Redesigning a nanobody against a DUF2218 protein

The target was the DUF2218 domain-containing protein from Chitinimonas taiwanensis.

Target sequence: MIECHTTVHTKRAAQFLFKLCKHFARKIPVDFDAQQGVAHFPFGIGRLYADDATLRLEAAAADPALLARVCQVLEDHLQLMRRAENAALDWQPRQP

Starting nanobody, numbered sequentially along the chain: EVQLVESGGGLVQAGGSLRLSCVASGIGASTDYMAWYRQPPGNERDWVATIINGLTYYADSVKGRFTVSRDNAKNTLYLQMNSLEPEDTATYYCWDVKNQIWGQGTLVTVSS

Structure prediction before any mutation:
Amino acid sequence: MIECHTTVHTKRAAQFLFKLCKHFARKIPVDFDAQQGVAHFPFGIGRLYADDATLRLEAAAADPALLARVCQVLEDHLQLMRRAENAALDWQPRQP
Amino acid sequence: EVQLVESGGGLVQAGGSLRLSCVASGIGASTDYMAWYRQPPGNERDWVATIINGLTYYADSVKGRFTVSRDNAKNTLYLQMNSLEPEDTATYYCWDVKNQIWGQGTLVTVSS
Repeated sequence: MIECHTTVHTKRAAQFLFKLCKHFARKIPVDFDAQQGVAHFPFGIGRLYADDATLRLEAAAADPALLARVCQVLEDHLQLMRRAENAALDWQPRQP
Repeated sequence: EVQLVESGGGLVQAGGSLRLSCVASGIGASTDYMAWYRQPPGNERDWVATIINGLTYYADSVKGRFTVSRDNAKNTLYLQMNSLEPEDTATYYCWDVKNQIWGQGTLVTVSS
């Protein structure tokens, strides 16, 4: 197994961990709680760790091409959830 | 849809150098997660190198001789091949990890 990791600085780490793990669990085995998650992809393993200020992502796979696949899937899904969180606009009435 | 086009292959003498290019085009094209493979004549496709954003990994047979780089403005992945050996003779392919697609390949022939 080879591994890599990245850390995302966010106050919403536990929320992103939960959303990611819940999303993946629809299709693959995932064990998670509010602070940790392990996703068992067919091509490797994704591990998620959340504290008050960071979301740490770890990827592990049998070879570097499979490792790239784990990293790509984790990043793409996180970035989609970050965009969706900011999708709504806060319209304000005009004051007389 | 993403398409990959490799180029830069050709005939080169042992000990020589070549630089291969892989241009990614189409909506959503990116060089963040890509790999190089090669297929020697009559053999299976072998992994050569992978890029994961800023991380690079190489097969043992090419370490120290081959270097992956990229130009994100051009959506182009490069493979610099130095100290070429006849065993490096193969068709070289780039692979887009996200879209799970291959390019057409570019032939490299290393003569003795």

Every structure and outcome here is a prediction, and none rests on a binding measurement.

1. The first round made L55→E in the nanobody's CDR2, where leucine rested against target C4. Predicted binding was sharply reduced. No reliable complex emerged, perhaps because a charged carboxylate is costly to bury against a nonpolar side chain.

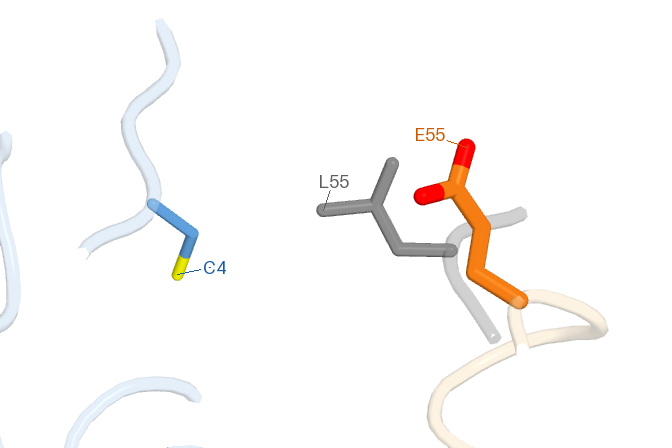
L55→E beside target C4, with the old side chain gray, the new one orange and target residues blue. Throughout, dashed lines are the polar contacts of just the one model drawn; the text follows the consensus of the predictions, so the two can differ.

2. Next came Y33→T/Y57→M/K98→T, one substitution in each CDR. Y33 had touched the target helix at A68, C71 and Q72 and hydrogen-bonded to E75. Y57 had met target P64 and L67, while K98 lay against Q72 and formed a salt bridge with D76. The combination was computed to be highly unfavorable. Its placement was uncertain, and with two rings and a charge removed together, no single substitution could be blamed.

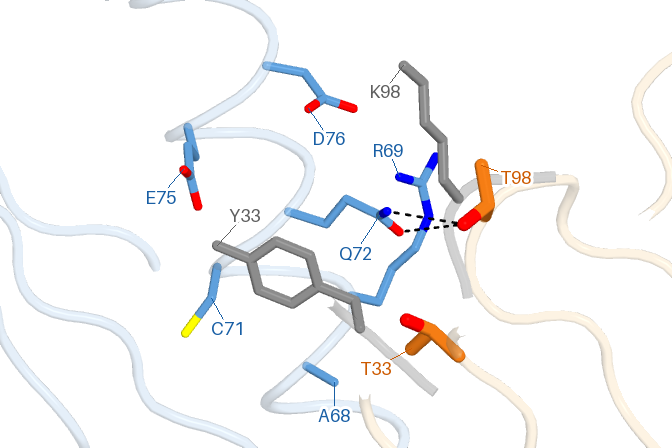
Y33→T and K98→T with target A68, C71, Q72, E75 and D76.

3. Y33→V was tried alone, replacing the CDR1 ring that lay on the target helix. Predicted binding fell steeply, and the model found no convincing arrangement. Valine is probably too short to cover the same surface.

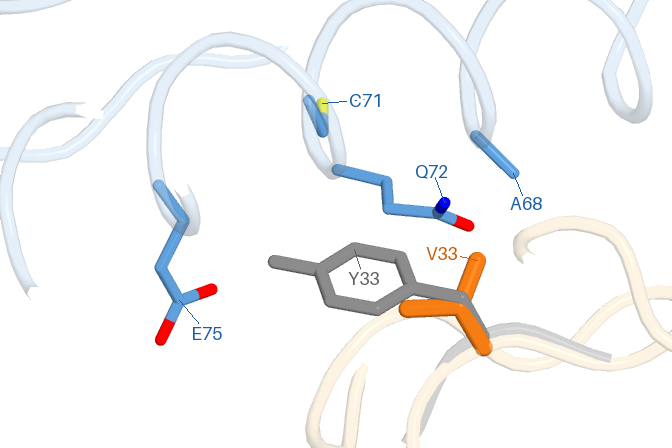
Y33→V with target A68, C71, Q72 and E75.

4. In CDR2, N53→R replaced an asparagine that hydrogen-bonded to target E75. Predicted binding was improved, and this design became the parent, the base for further rounds. Arginine formed a salt bridge with E75 and reached target A88 and W91, while binder residues 33, 52 and 55 also met W91. Closer engagement with this target loop may have helped, though arginine's own share was unclear.

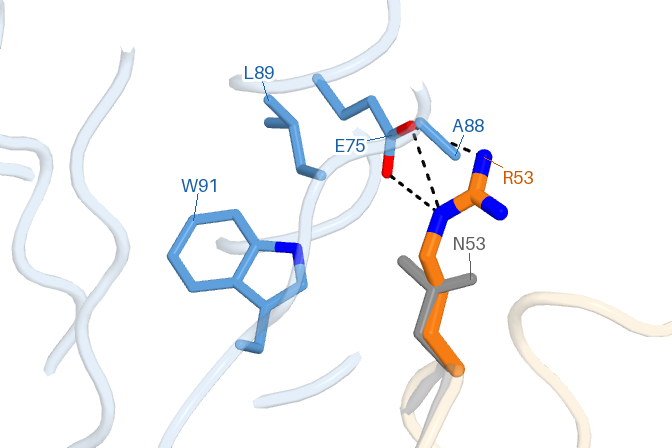
N53→R with target E75, A88 and W91, the old binder overlaid on the new pose.

5. R53→F exchanged that arginine, with its salt bridge and loop contacts, for an aromatic ring. The change was computed to be strongly unfavorable, with no dependable pose. A rigid, nonpolar ring may fit poorly beside the target's charged E75.

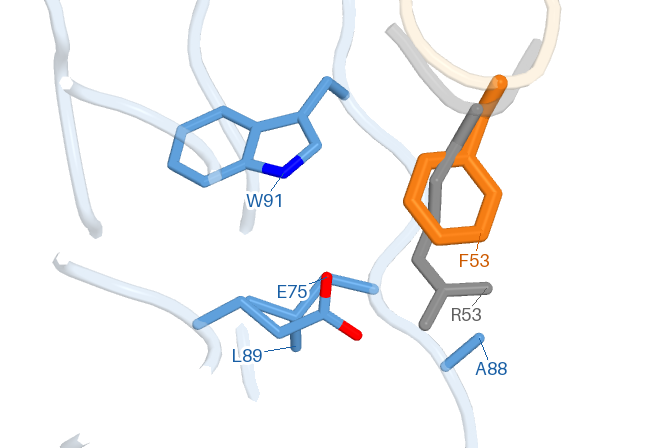
R53→F with target E75, A88, L89 and W91.

6. L55→V shortened a side chain that now touched target C4, W91, Q92 and P93. Predicted binding was reduced. Valine kept the three loop contacts but lost C4, and its shorter, branched shape may have filled the space less well.

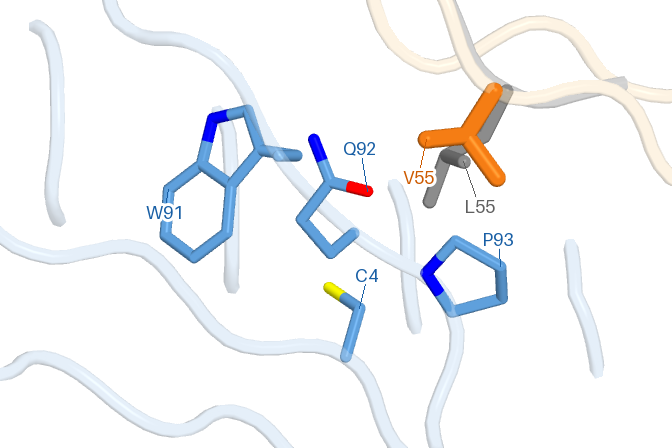
L55→V with target C4, W91, Q92 and P93.

7. L55→R put a long, positive side chain at the same spot, between target C4 and the loop. Predicted binding dropped a long way, and the nanobody could not be placed reliably. With both charges disfavored, the site appeared to prefer a nonpolar occupant.

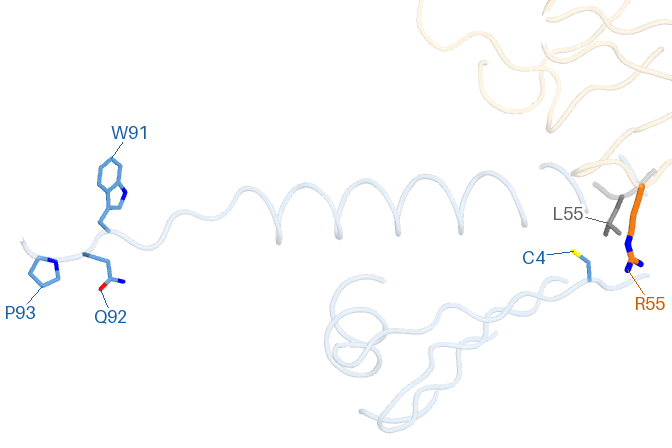
L55→R with target C4, W91, Q92 and P93.

8. I52→F enlarged a CDR2 residue nestled among target L67, A68, C71 and W91. This was computed to be very unfavorable and gave no credible complex. Phenylalanine retained the hydrophobic character, so the likely problem was its bulk or shape.

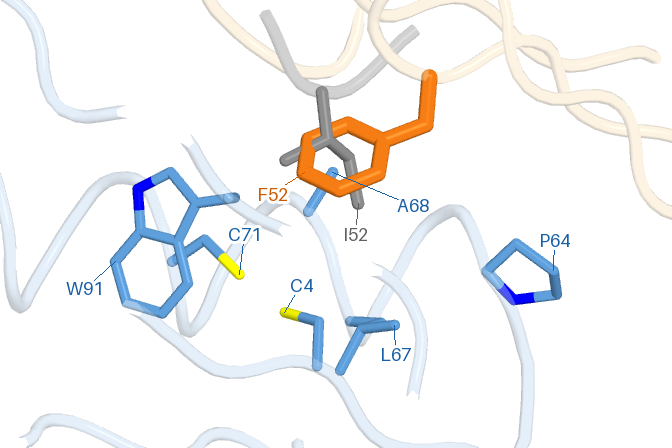
I52→F with target L67, A68, C71 and W91.

9. Y57→F removed the hydroxyl from a CDR2 ring lying on target P64 and L67. Predicted binding was essentially unchanged, and the parent was retained. Phenylalanine kept both contacts, suggesting that the hydroxyl added little. Binder L55 lost touch with target C4 at no evident cost.

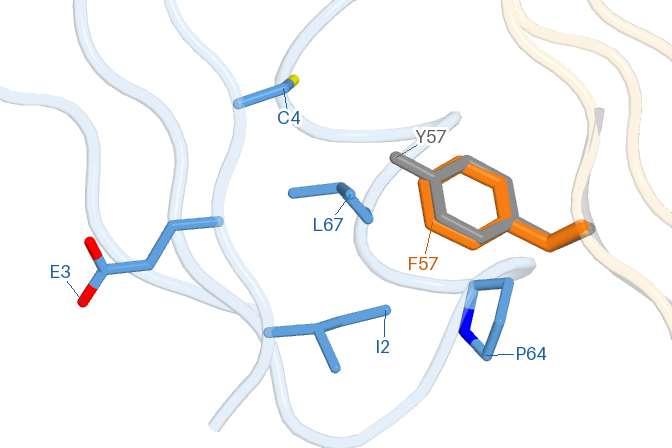
Y57→F with target I2, P64 and L67.

10. R53→G deleted the side chain that paired with target E75 and touched A88 and W91. Predicted binding stayed about the same, so the parent kept its arginine. Glycine made no lasting target contact, which suggested the salt bridge was dispensable. Its backbone flexibility may have compensated, but the contacts did not explain the result.

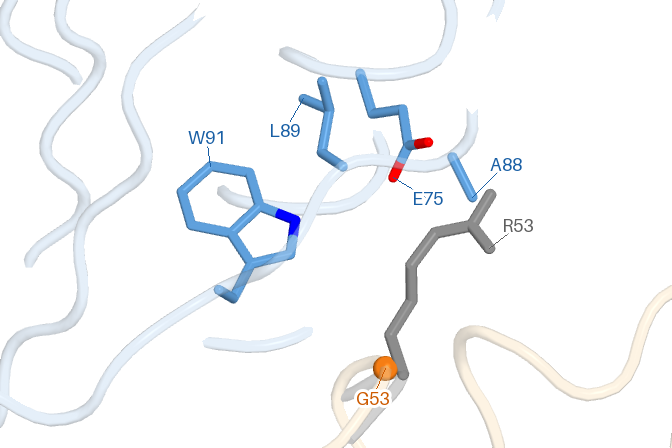
R53→G with target E75, A88, L89 and W91.

11. T50→K replaced a small CDR2 residue that sat against target P64. Predicted binding was greatly reduced, with no trustworthy pose. There was probably too little room for a long, charged side chain at the start of the target helix.

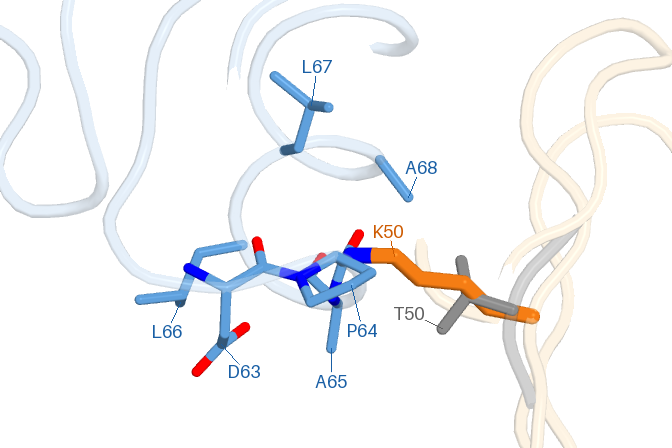
T50→K with target P64, A65 and nearby residues, the variant overlaid on the parent's pose.

12. Y33→F/L55→T/Y57→R changed three contacts at once. Y33 lay along the target helix and hydrogen-bonded to E75 and W91, L55 touched C4 and the loop, and Y57 covered P64 and L67. The set was computed to be strongly unfavorable and yielded no settled complex. Polar residues at 55 and 57 may have disrupted nonpolar packing, but the individual effects could not be separated.

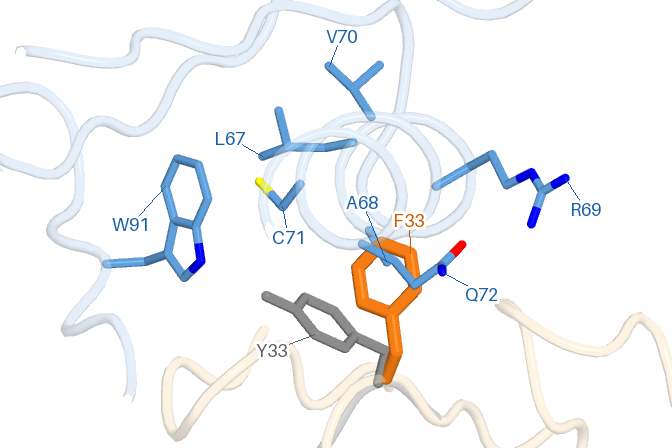
Y33→F with target A68, C71, Q72 and W91, the variant overlaid on the parent's pose.

13. Y33→V/I52→L/L55→T altered the ring on the target helix, the isoleucine among target L67, A68, C71 and W91, and the leucine beside C4. Predicted binding was much reduced, and the pose was unresolved. Y33→V had already been damaging alone, so this said little about the other two substitutions.

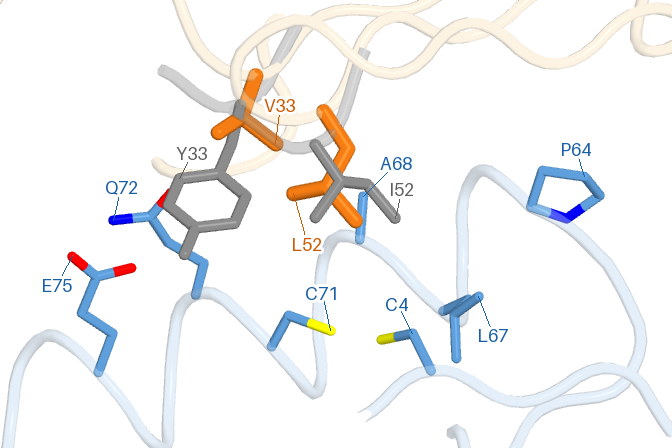
I52→L and Y33→V with target L67, A68, C71, Q72 and E75.

14. Y33→W installed a larger ring where tyrosine touched target A68, C71, Q72 and E75 and hydrogen-bonded to E75 and W91. Predicted binding was greatly improved, making this the new parent. Tryptophan lay against C71, Q72 and E75 without either hydrogen bond or the A68 contact, and binder L55 again lost target C4. The ring's fit against the helix may have mattered more than polar bonding, though the contacts alone did not account for the gain.

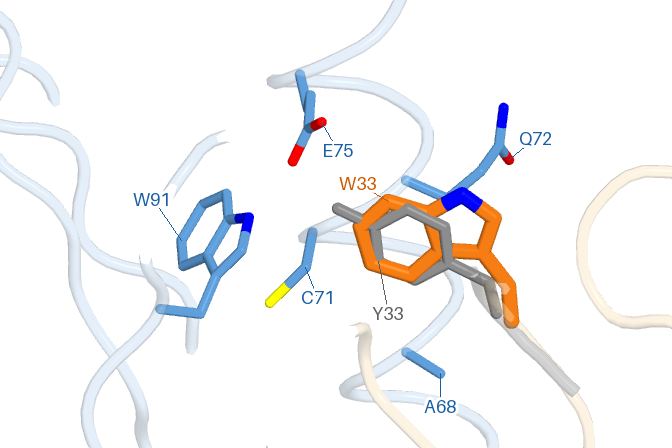
Y33→W with target A68, C71, Q72, E75 and W91.

15. T31→I/W33→F/G54→S changed the tryptophan on target C71, Q72 and E75, along with a CDR1 and a CDR2 residue that had no stable target contact. The trio was computed to be favorable, and all three were carried forward. F33 kept the same helix contacts, I31 stayed clear of the target, and S54 only grazed target D90 and W91. Subtle changes in ring fit or loop shape were possible, but no one substitution could be credited.

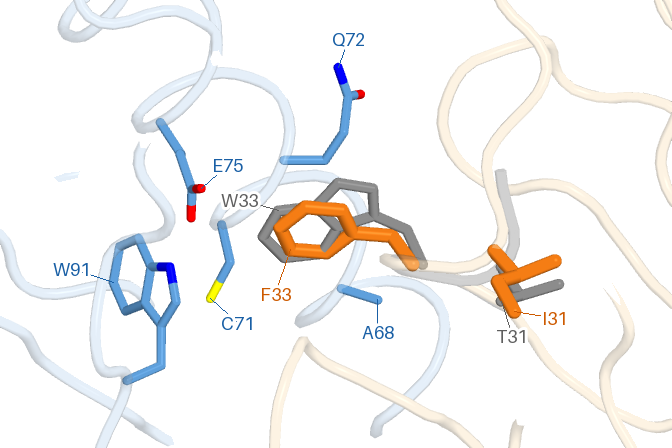
W33→F and T31→I with target A68, C71, Q72, E75 and W91.

16. In CDR3, V97→Y enlarged a residue resting on target A68 and R69. Predicted binding was heavily reduced. Tyrosine added target A65 and binder L55 regained C4, but binder K98 lost its salt bridge with D76. The bulky ring may have shifted CDR3, costing more than the extra contacts supplied.

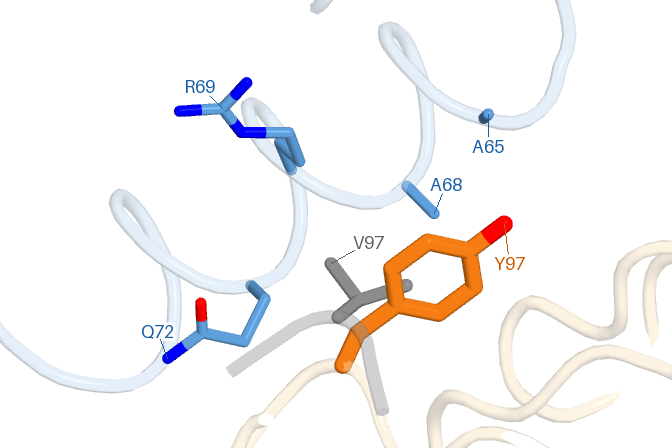
V97→Y with target A65, A68, R69 and Q72.

17. K98→N replaced the lysine that paired with target D76, lay against Q72 and made a backbone hydrogen bond to R69. The substitution was computed to be unfavorable. Asparagine still touched Q72 and hydrogen-bonded to it, but lost the other two interactions. Lysine's reach and positive charge seemed better suited to the acidic D76.

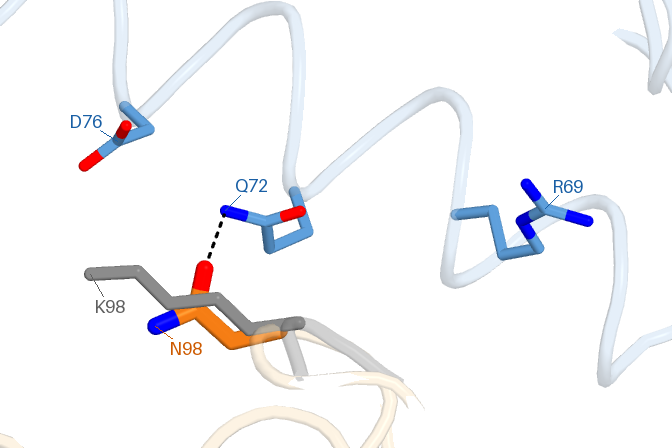
K98→N with target R69, Q72 and D76.

18. R53→S put a small polar residue in place of the arginine contacting target E75, A88 and W91. Predicted binding was substantially reduced. Serine instead hydrogen-bonded to the backbone of target L89, and binder Y57 lost a contact with target I2. Since glycine had been tolerated in an earlier parent, the missing salt bridge was an incomplete explanation; serine may have favored a different seating of CDR2.

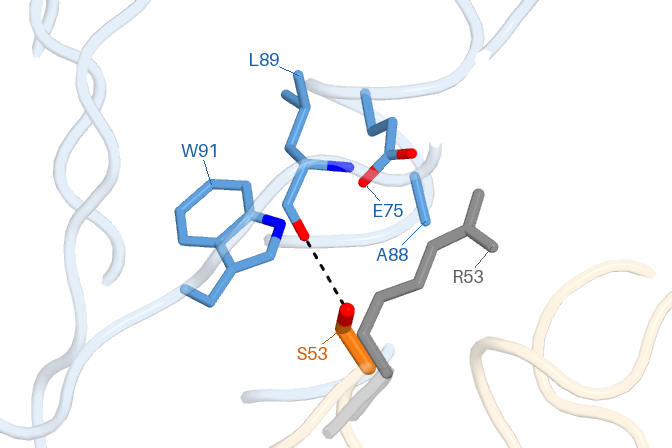
R53→S with target E75, A88, L89 and W91.

The best design overall came from round 15 and carried T31→I/Y33→F/N53→R/G54→S. Its interface was modelled with confidence, and its predicted binding was greatly improved over the start.

Final nanobody: EVQLVESGGGLVQAGGSLRLSCVASGIGASIDFMAWYRQPPGNERDWVATIIRSLTYYADSVKGRFTVSRDNAKNTLYLQMNSLEPEDTATYYCWDVKNQIWGQGTLVTVSS

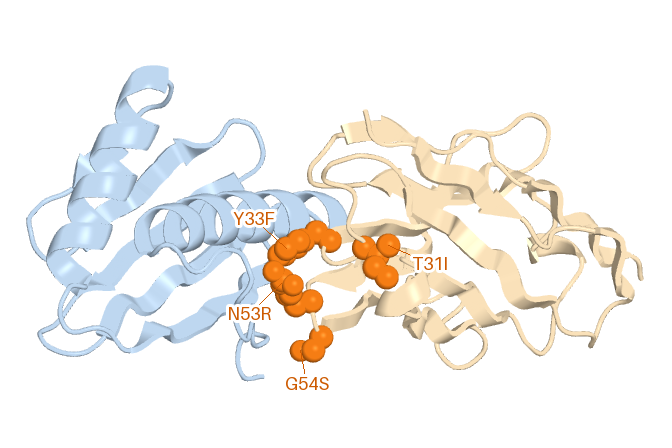
The final complex, with the target pale blue, the binder pale orange and side chains that differ from the start as orange spheres.

Against this target, the predictions favored an aromatic ring at binder position 33, lying on target C71, Q72 and E75. Tryptophan outperformed tyrosine, and phenylalanine served in the best combination. Around it, they favored the existing nonpolar contacts: I52 among target L67, A68, C71 and W91, L55 on the W91–P93 loop, and tyrosine or phenylalanine at 57 over P64 and L67. Compact residues suited 50 and 97, beside target P64 and A68 respectively. Framework W47 also touched target P64 but was never varied.

Positive side chains were favored near the target's acidic residues, with K98 facing D76 and R53 facing E75, although glycine matched arginine in one parent. The predictions argued against valine at 33, a charge or a shorter side chain at 55, bulkier replacements at 50, 52 or 97, phenylalanine or serine at 53, and asparagine at 98.